The target was a bacterial DUF507 domain-containing protein.

Target sequence: MRLNSGQIEDIANRVVRGLAKRGFFDVENADETEALLRQVIAEELRVEDRLNDEVRELMREHMDRIRRADVEYHEMFKVIKARLATEREIIL

Starting nanobody (VHH), numbered sequentially along the chain: QLQLVESGGGLVQAGGSMRLSCAASRNVQFFLVGWHRQAPGKQRELVAKISGESISYADSVKGRFTISRDNTKNTVYLQMNSLKVEDTAVYYCAALDLVKMKDYWGQGTQVTVSS

Every gain, loss and unchanged result below, like every structure, was computed rather than measured.

## Variant 1: Q29->E, K100->E

The predicted consequence of Q29->E and K100->E was preserved binding. Neither binder position, 29 in CDR1 or 100 in CDR3, made lasting contact with the target before or after, which probably explained why the added negative charge mattered little. The starting design was retained.

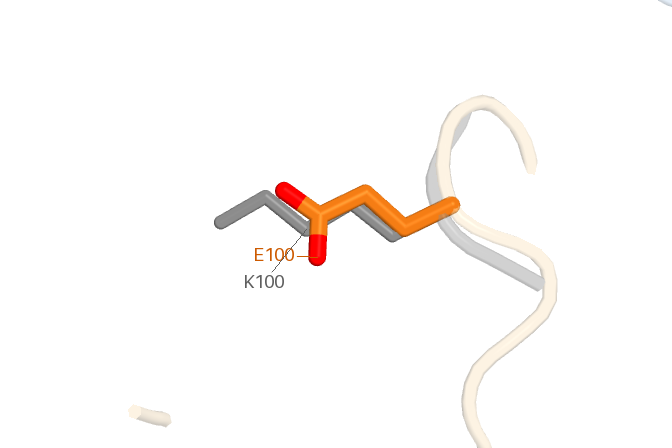
The binder's K100->E, with the old side chain gray and the new one orange; target residues, blue in close-ups, were too distant to draw here. Only one of the repeated predictions is pictured each time, with dashes for its possible hydrogen bonds; some don't hold up in repeat predictions, and the text doesn't count them.

## Variant 2: F31->Y, G52->P

Modelled binding worsened with F31->Y and G52->P. Binder F31 had only grazed target R83, and G52 in CDR2 had grazed target V79. The variant could not be placed reliably, and such light contacts did not explain the loss, although proline may have restricted the CDR2 backbone.

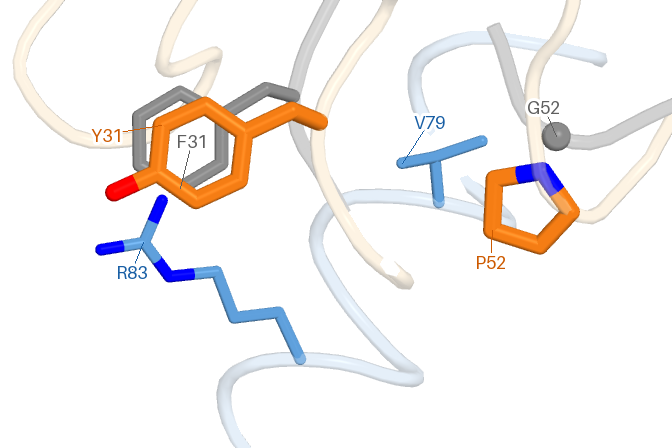
The binder's G52->P and F31->Y with target V79 and R83.

## Variant 3: G52->W, M101->E

Per the model, G52->W and M101->E moved binding below that of the best design so far. Binder M101 had rested against target H62, R65 and I66, while G52 had skimmed target V79. No dependable pose emerged. A charge beside the nonpolar I66 or the bulk of tryptophan could have been responsible.

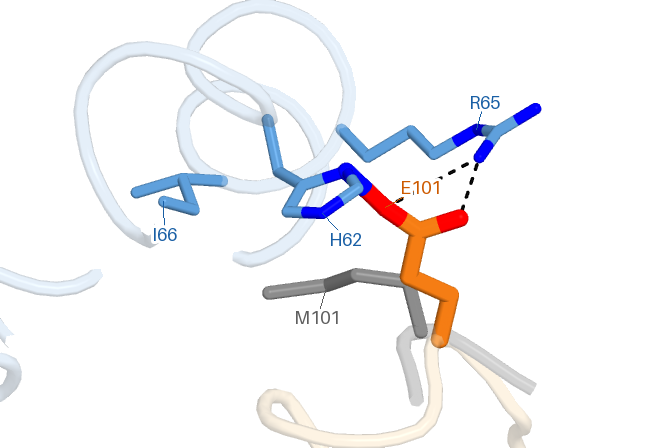
The binder's M101->E with target H62, R65 and I66.

## Variant 4: K49->Y, L98->M

With K49->Y and L98->M in place, the nanobody was expected to bind less well. Binder K49 had hydrogen-bonded to the backbone of target A69 and D70 and formed a salt bridge with D70. Binder L98 had nestled against target M76, V79 and I80. The new arrangement was uncertain, so losing either lysine's charged amine or leucine's shape may have mattered.

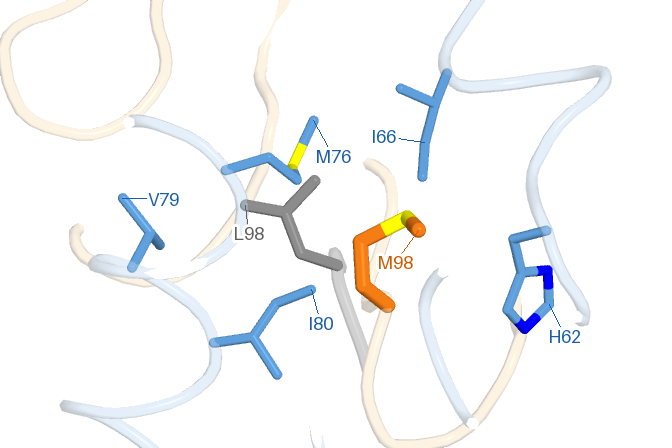
The binder's L98->M with target H62, I66, M76, V79 and I80.

## Variant 5: L96->I, L98->I

The computed result of L96->I and L98->I was weakened binding. Binder L96 had lain along target R65, and L98 against the target's hydrophobic M76, V79 and I80. Isoleucine is similarly nonpolar but branches nearer the backbone, suggesting that shape mattered at one or both CDR3 positions. No trustworthy structure was available to confirm this.

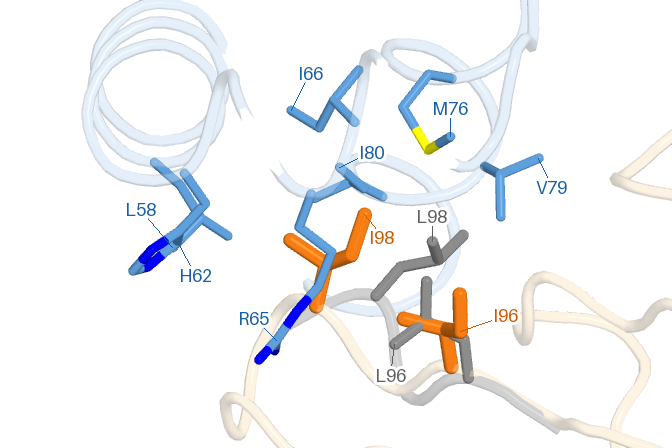
The binder's L98->I and L96->I with target residues including R65, M76, V79 and I80.

## Variant 6: F31->Y, M101->N

Predicted binding held with F31->Y and M101->N. Binder Y31 brushed target R83 as phenylalanine had. N101 stayed against target H62 and R65 and gained a hydrogen bond to R65, but left I66. Binder L98 picked up target I66 while releasing V79, and binder K49 lost its salt bridge to target D70. These changes may have balanced out, and the starting design remained the best so far.

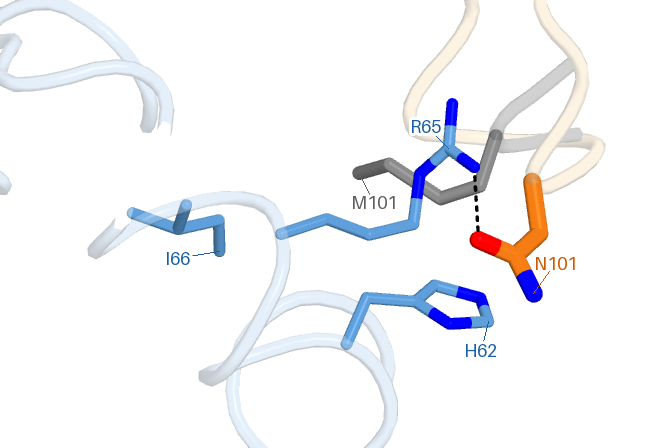
The binder's M101->N with target H62, R65 and I66.

## Variant 7: F30->N, L32->V

In the model, binding moved downward after F30->N and L32->V. In the binder's CDR1, F30 had covered target A82, R83 and T86, and L32 had met target A69 and V71. The new contacts were unresolved, but a small polar asparagine seemed unlikely to replace an aromatic ring lying on a helix.

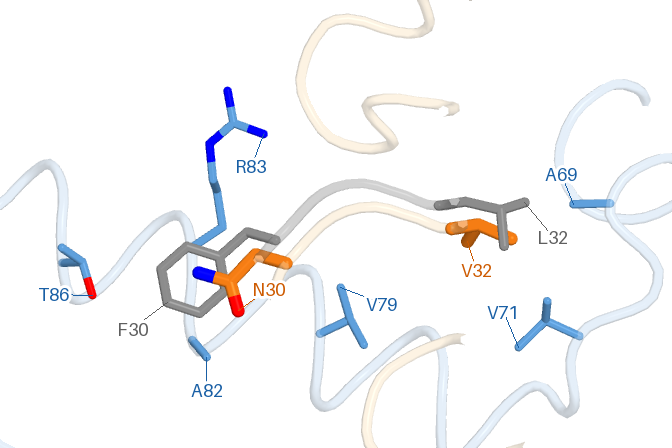
The binder's F30->N and L32->V with target A69, V71, V79, A82, R83 and T86.

## Variant 8: L98->V, M101->E

Carrying L98->V and M101->E, the binder was predicted to hold the target more weakly. Its L98 and M101 had together covered target residues including I66, M76, V79 and I80. Valine's shorter reach and glutamate's charge could each have suited this nonpolar surface poorly, though the complex was too uncertain to tell.

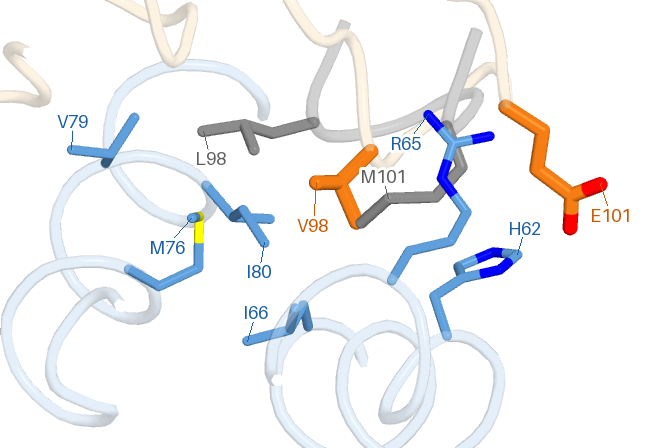
The binder's L98->V and M101->E with target H62, R65, I66, M76, V79 and I80.

## Variant 9: L98->W, V99->Q

The swaps L98->W and V99->Q resulted in weaker computed binding. Binder L98 had occupied the target's hydrophobic patch, with V99 alongside on target R83 and L84. No reliable placement was found. Tryptophan may have been too large for leucine's space, but glutamine's effect could not be separated.

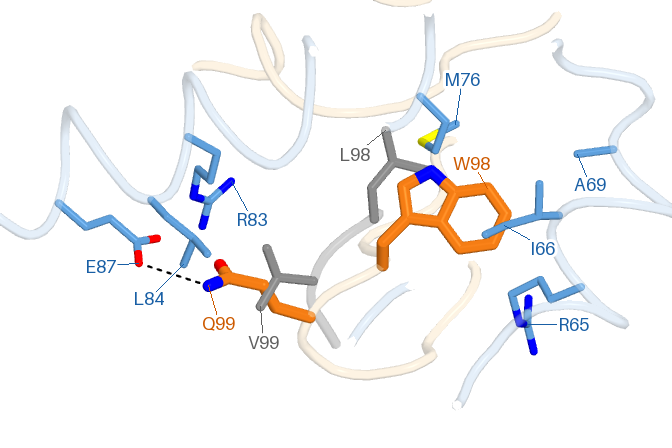
The binder's L98->W and V99->Q with target residues including I66, M76, R83 and L84.

## Variant 10: F30->N, V99->M

Binding was predicted to worsen with F30->N and V99->M. Both original binder residues had leaned on target R83, with F30 also reaching A82 and T86, and V99 reaching L84. The variant had no settled pose. This second loss with N30 cast suspicion on removing the ring, without isolating that swap.

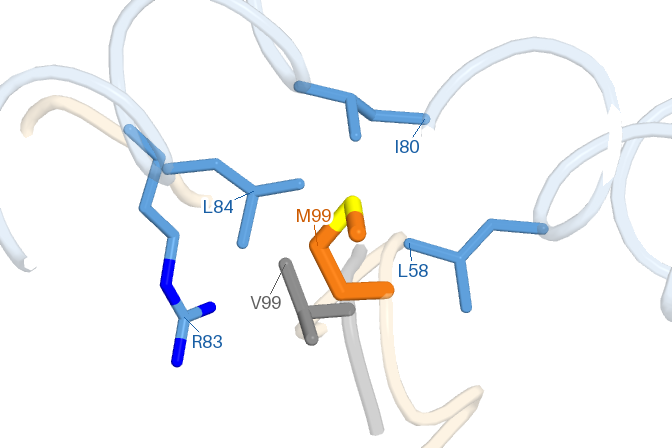
The binder's V99->M, laid onto the earlier design's pose, with target L58, I80, R83 and L84.

## Variant 11: L96->Y, M101->Y

Relative to the best design so far, modelled binding fell after L96->Y and M101->Y. Binder L96 and M101 had both pressed against target R65. Two rigid rings may have crowded that spot, though their positions could not be established.

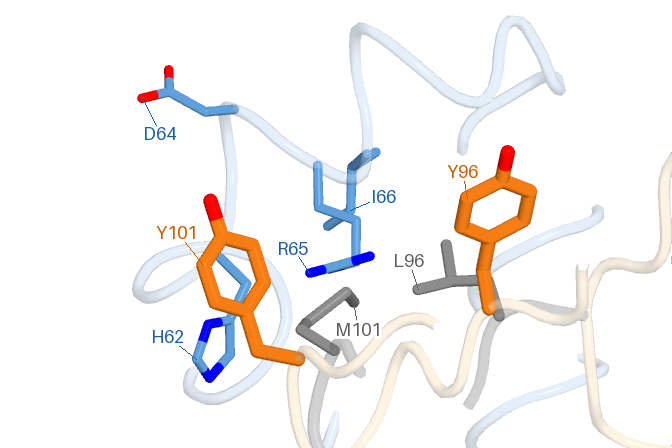
The binder's M101->Y and L96->Y with target H62, D64, R65 and I66.

## Variant 12: S54->K, D97->Y

With S54->K and D97->Y present, poorer binding was expected. Binder S54 had touched target E75, and D97 had formed a salt bridge with target R83. Lysine could in principle have paired with E75, but no credible pose showed this. Tyrosine could not keep the salt bridge, a plausible cause of the decline.

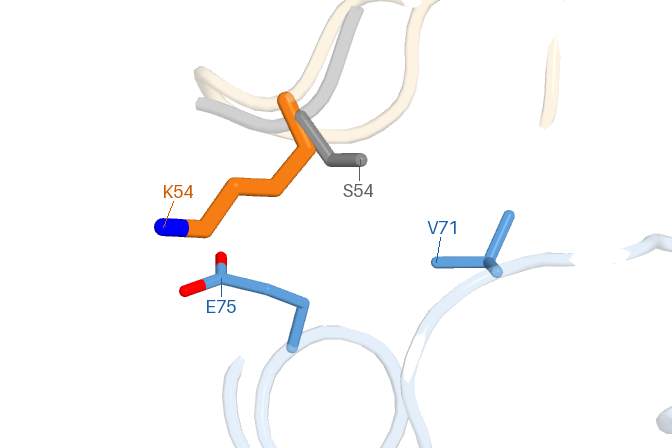
The binder's S54->K, laid onto the earlier design's pose, with target V71 and E75.

## Variant 13: L32->V, G52->L

The modelled consequence of L32->V and G52->L was roughly unchanged binding. The binder's shorter V32 kept target V71 but lost A69, while L52 lightly touched target V79 and A82. Hydrogen bonds appeared from binder S54 to target E75 and, through backbone, between binder M101 and target R65. Perhaps offsetting these, binder K49 lost its bond to target A69 and its salt bridge to D70, and binder L96 left R65. Neither swap was kept.

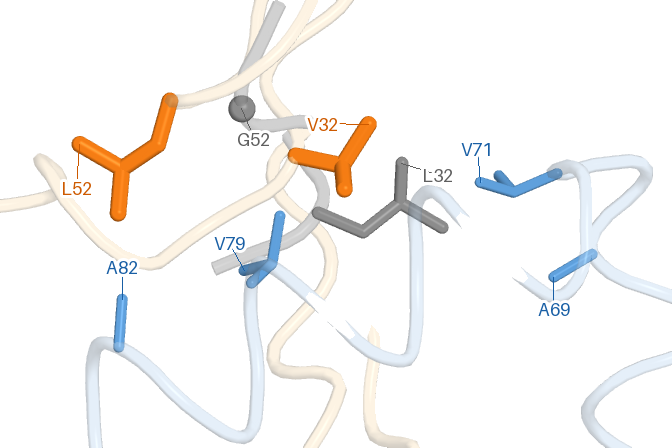
The binder's L32->V and G52->L with target A69, V71, V79 and A82.

## Variant 14: F30->I, L98->P

Computed binding deteriorated with F30->I and L98->P. Binder F30 and L98 had lain along the target's helical stretch from M76 to T86, and their replacements could not be located with confidence. Isoleucine lacks a broad flat face, and proline could have both distorted CDR3 and left the hydrophobic patch uncovered.

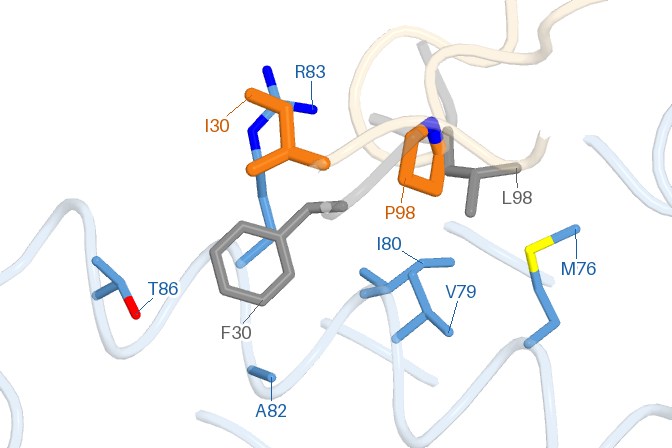
The binder's L98->P and F30->I with target M76, V79, I80, A82, R83 and T86.

## Variant 15: F30->Y, F31->D

Per the model, binding moved upward after F30->Y and F31->D. Binder Y30 kept the ring's contacts with target A82, R83 and T86 and added V79. Where binder F31 had only grazed target R83, D31 formed a salt bridge with it. An acid paired with the arginine's charged tip, beside a retained aromatic ring, plausibly explained the gain, though neither swap was tested alone. Both were carried forward.

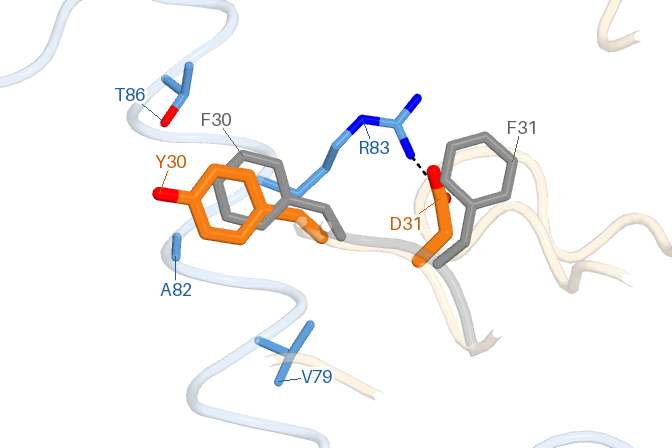
The binder's F30->Y and F31->D with target V79, A82, R83 and T86.

## Variant 16: G52->I, V99->E

With G52->I and V99->E added, the nanobody was predicted to bind better. Binder I52 settled against target V79, which glycine had scarcely reached. E99 kept valine's contacts with target R83 and L84 and added a salt bridge to R83, while also coming against the like-charged target E87.

Elsewhere, binder E53 gained contact with target E75, K78 and V79, whereas binder L32 and L98 lost target A69 and M76, respectively. The added packing and charge pairing apparently outweighed these costs, and this became the best design so far.

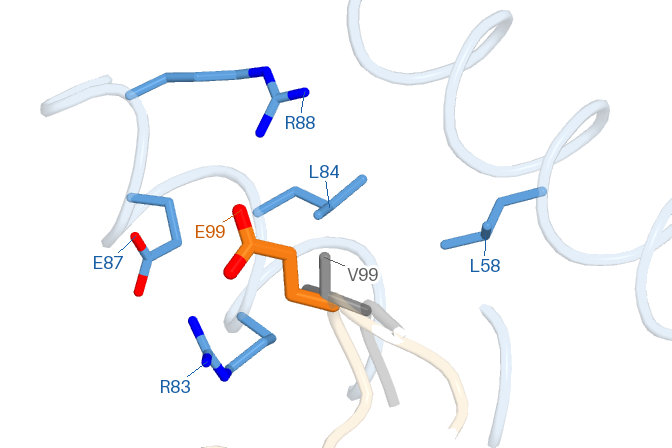
The binder's V99->E with target L58, R83, L84, E87 and R88.

## Variant 17: S51->Y, I52->G

The predicted effect of S51->Y and I52->G was strengthened binding. Binder S51 had only skimmed target E75 and V79. Y51 lay against target V71, E75 and M76 and hydrogen-bonded to the backbone of E72, its ring and hydroxyl seemingly suited to this junction of loop and helix.

The restored binder G52 touched target E75 and V79 only lightly. Binder E53 exchanged its packing for a backbone hydrogen bond with target E75, and binder L98 regained target M76. Glycine may have let CDR2 accommodate the ring, so the credit stayed with the pair. Both swaps were kept.

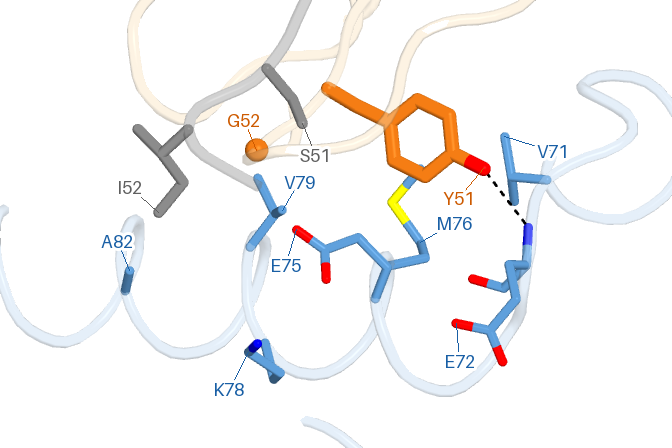
The binder's S51->Y and I52->G with target residues including V71, E72, E75, M76 and V79.

## Variant 18: R26->Q, Y51->E

Modelled binding worsened sharply with R26->Q and Y51->E. Binder R26 had sat near the like-charged target R83, so glutamine might have eased a repulsion. However, E51 removed the ring that had covered target V71, E75 and M76, and probably brought negative charge near target E72 and E75. That seemed the likelier cause, though the pose was uncertain. Both swaps were dropped.

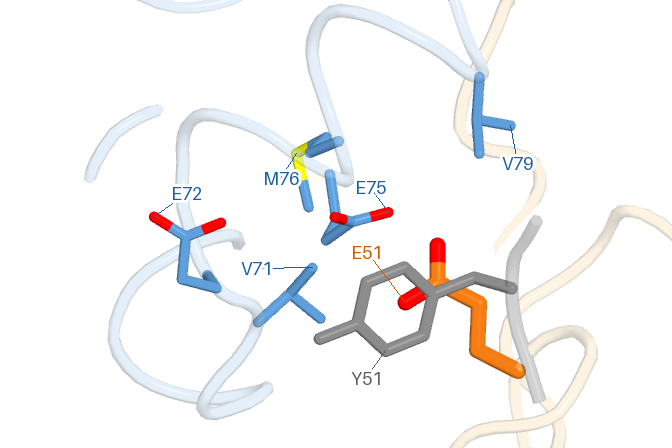
The binder's Y51->E with target V71, E72, E75, M76 and V79.

## Variant 19: E53->N, L96->Q

After E53->N and L96->Q, computed binding fell far below that of the best design so far. Binder N53 preserved the backbone hydrogen bond with target E75, but Q96 merely brushed target R65 and A69, where leucine had packed against R65. Binder L98 lost target V79 and I80, and Y51 lost its bond to target E72.

New contacts from binder Y30 to target V79 and T86, and from L32 to target A69, evidently did not compensate. A polar residue at 96 may have unsettled CDR3's hydrophobic packing. Neither swap was kept.

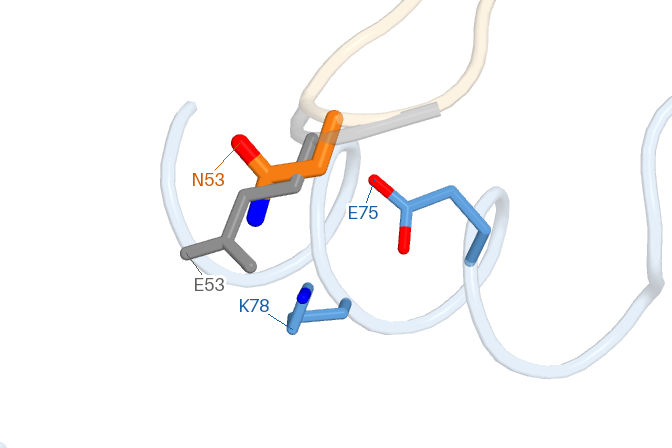
The binder's E53->N with target E75 and K78.

## The final design

Variant 17 was the best overall, with far better predicted binding than the start and a confidently modelled interface. It carried F30->Y, F31->D, S51->Y and V99->E.

Final sequence: QLQLVESGGGLVQAGGSMRLSCAASRNVQYDLVGWHRQAPGKQRELVAKIYGESISYADSVKGRFTISRDNTKNTVYLQMNSLKVEDTAVYYCAALDLEKMKDYWGQGTQVTVSS

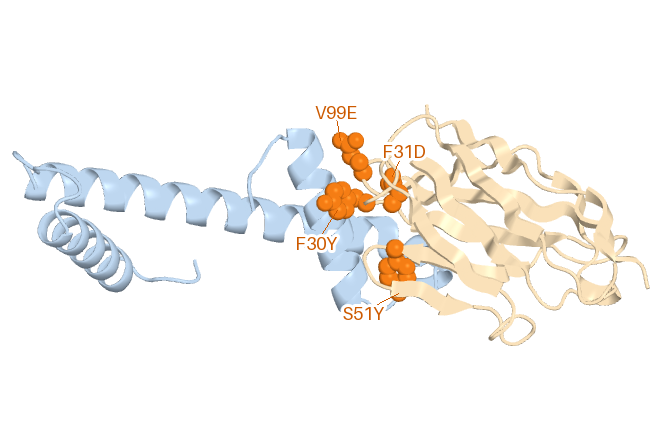
The whole final complex, with the target pale blue, the binder pale orange and the side chains differing from the start as orange spheres.

## What the target favored

The predictions favored a hydrophobic center flanked by acids facing the target's arginines, although paired swaps left individual contributions inferred. At the center, binder L98 covered target M76, V79 and I80, and L96 rested on target R65. Every variant replacing either leucine fared worse. Binder M101 extended this surface over target L58, H62, I66 and I80, though asparagine was tolerated.

Target R83 was best met by binder D31, D97 and E99, with an aromatic ring at 30 alongside, while target R65 paired with binder D103. Along the target's A69 to E75 stretch, the favored design offered backbone hydrogen-bond partners through K49, Y51 and E53, with glycine at 52 beside the tyrosine.

On the binder, the predictions argued against reshaping leucine 96 or 98, removing the ring at 30, or placing glutamate at 51 or 101. More tentatively, they disfavored proline or tryptophan at 52 and tyrosine at 49, 97 or 101.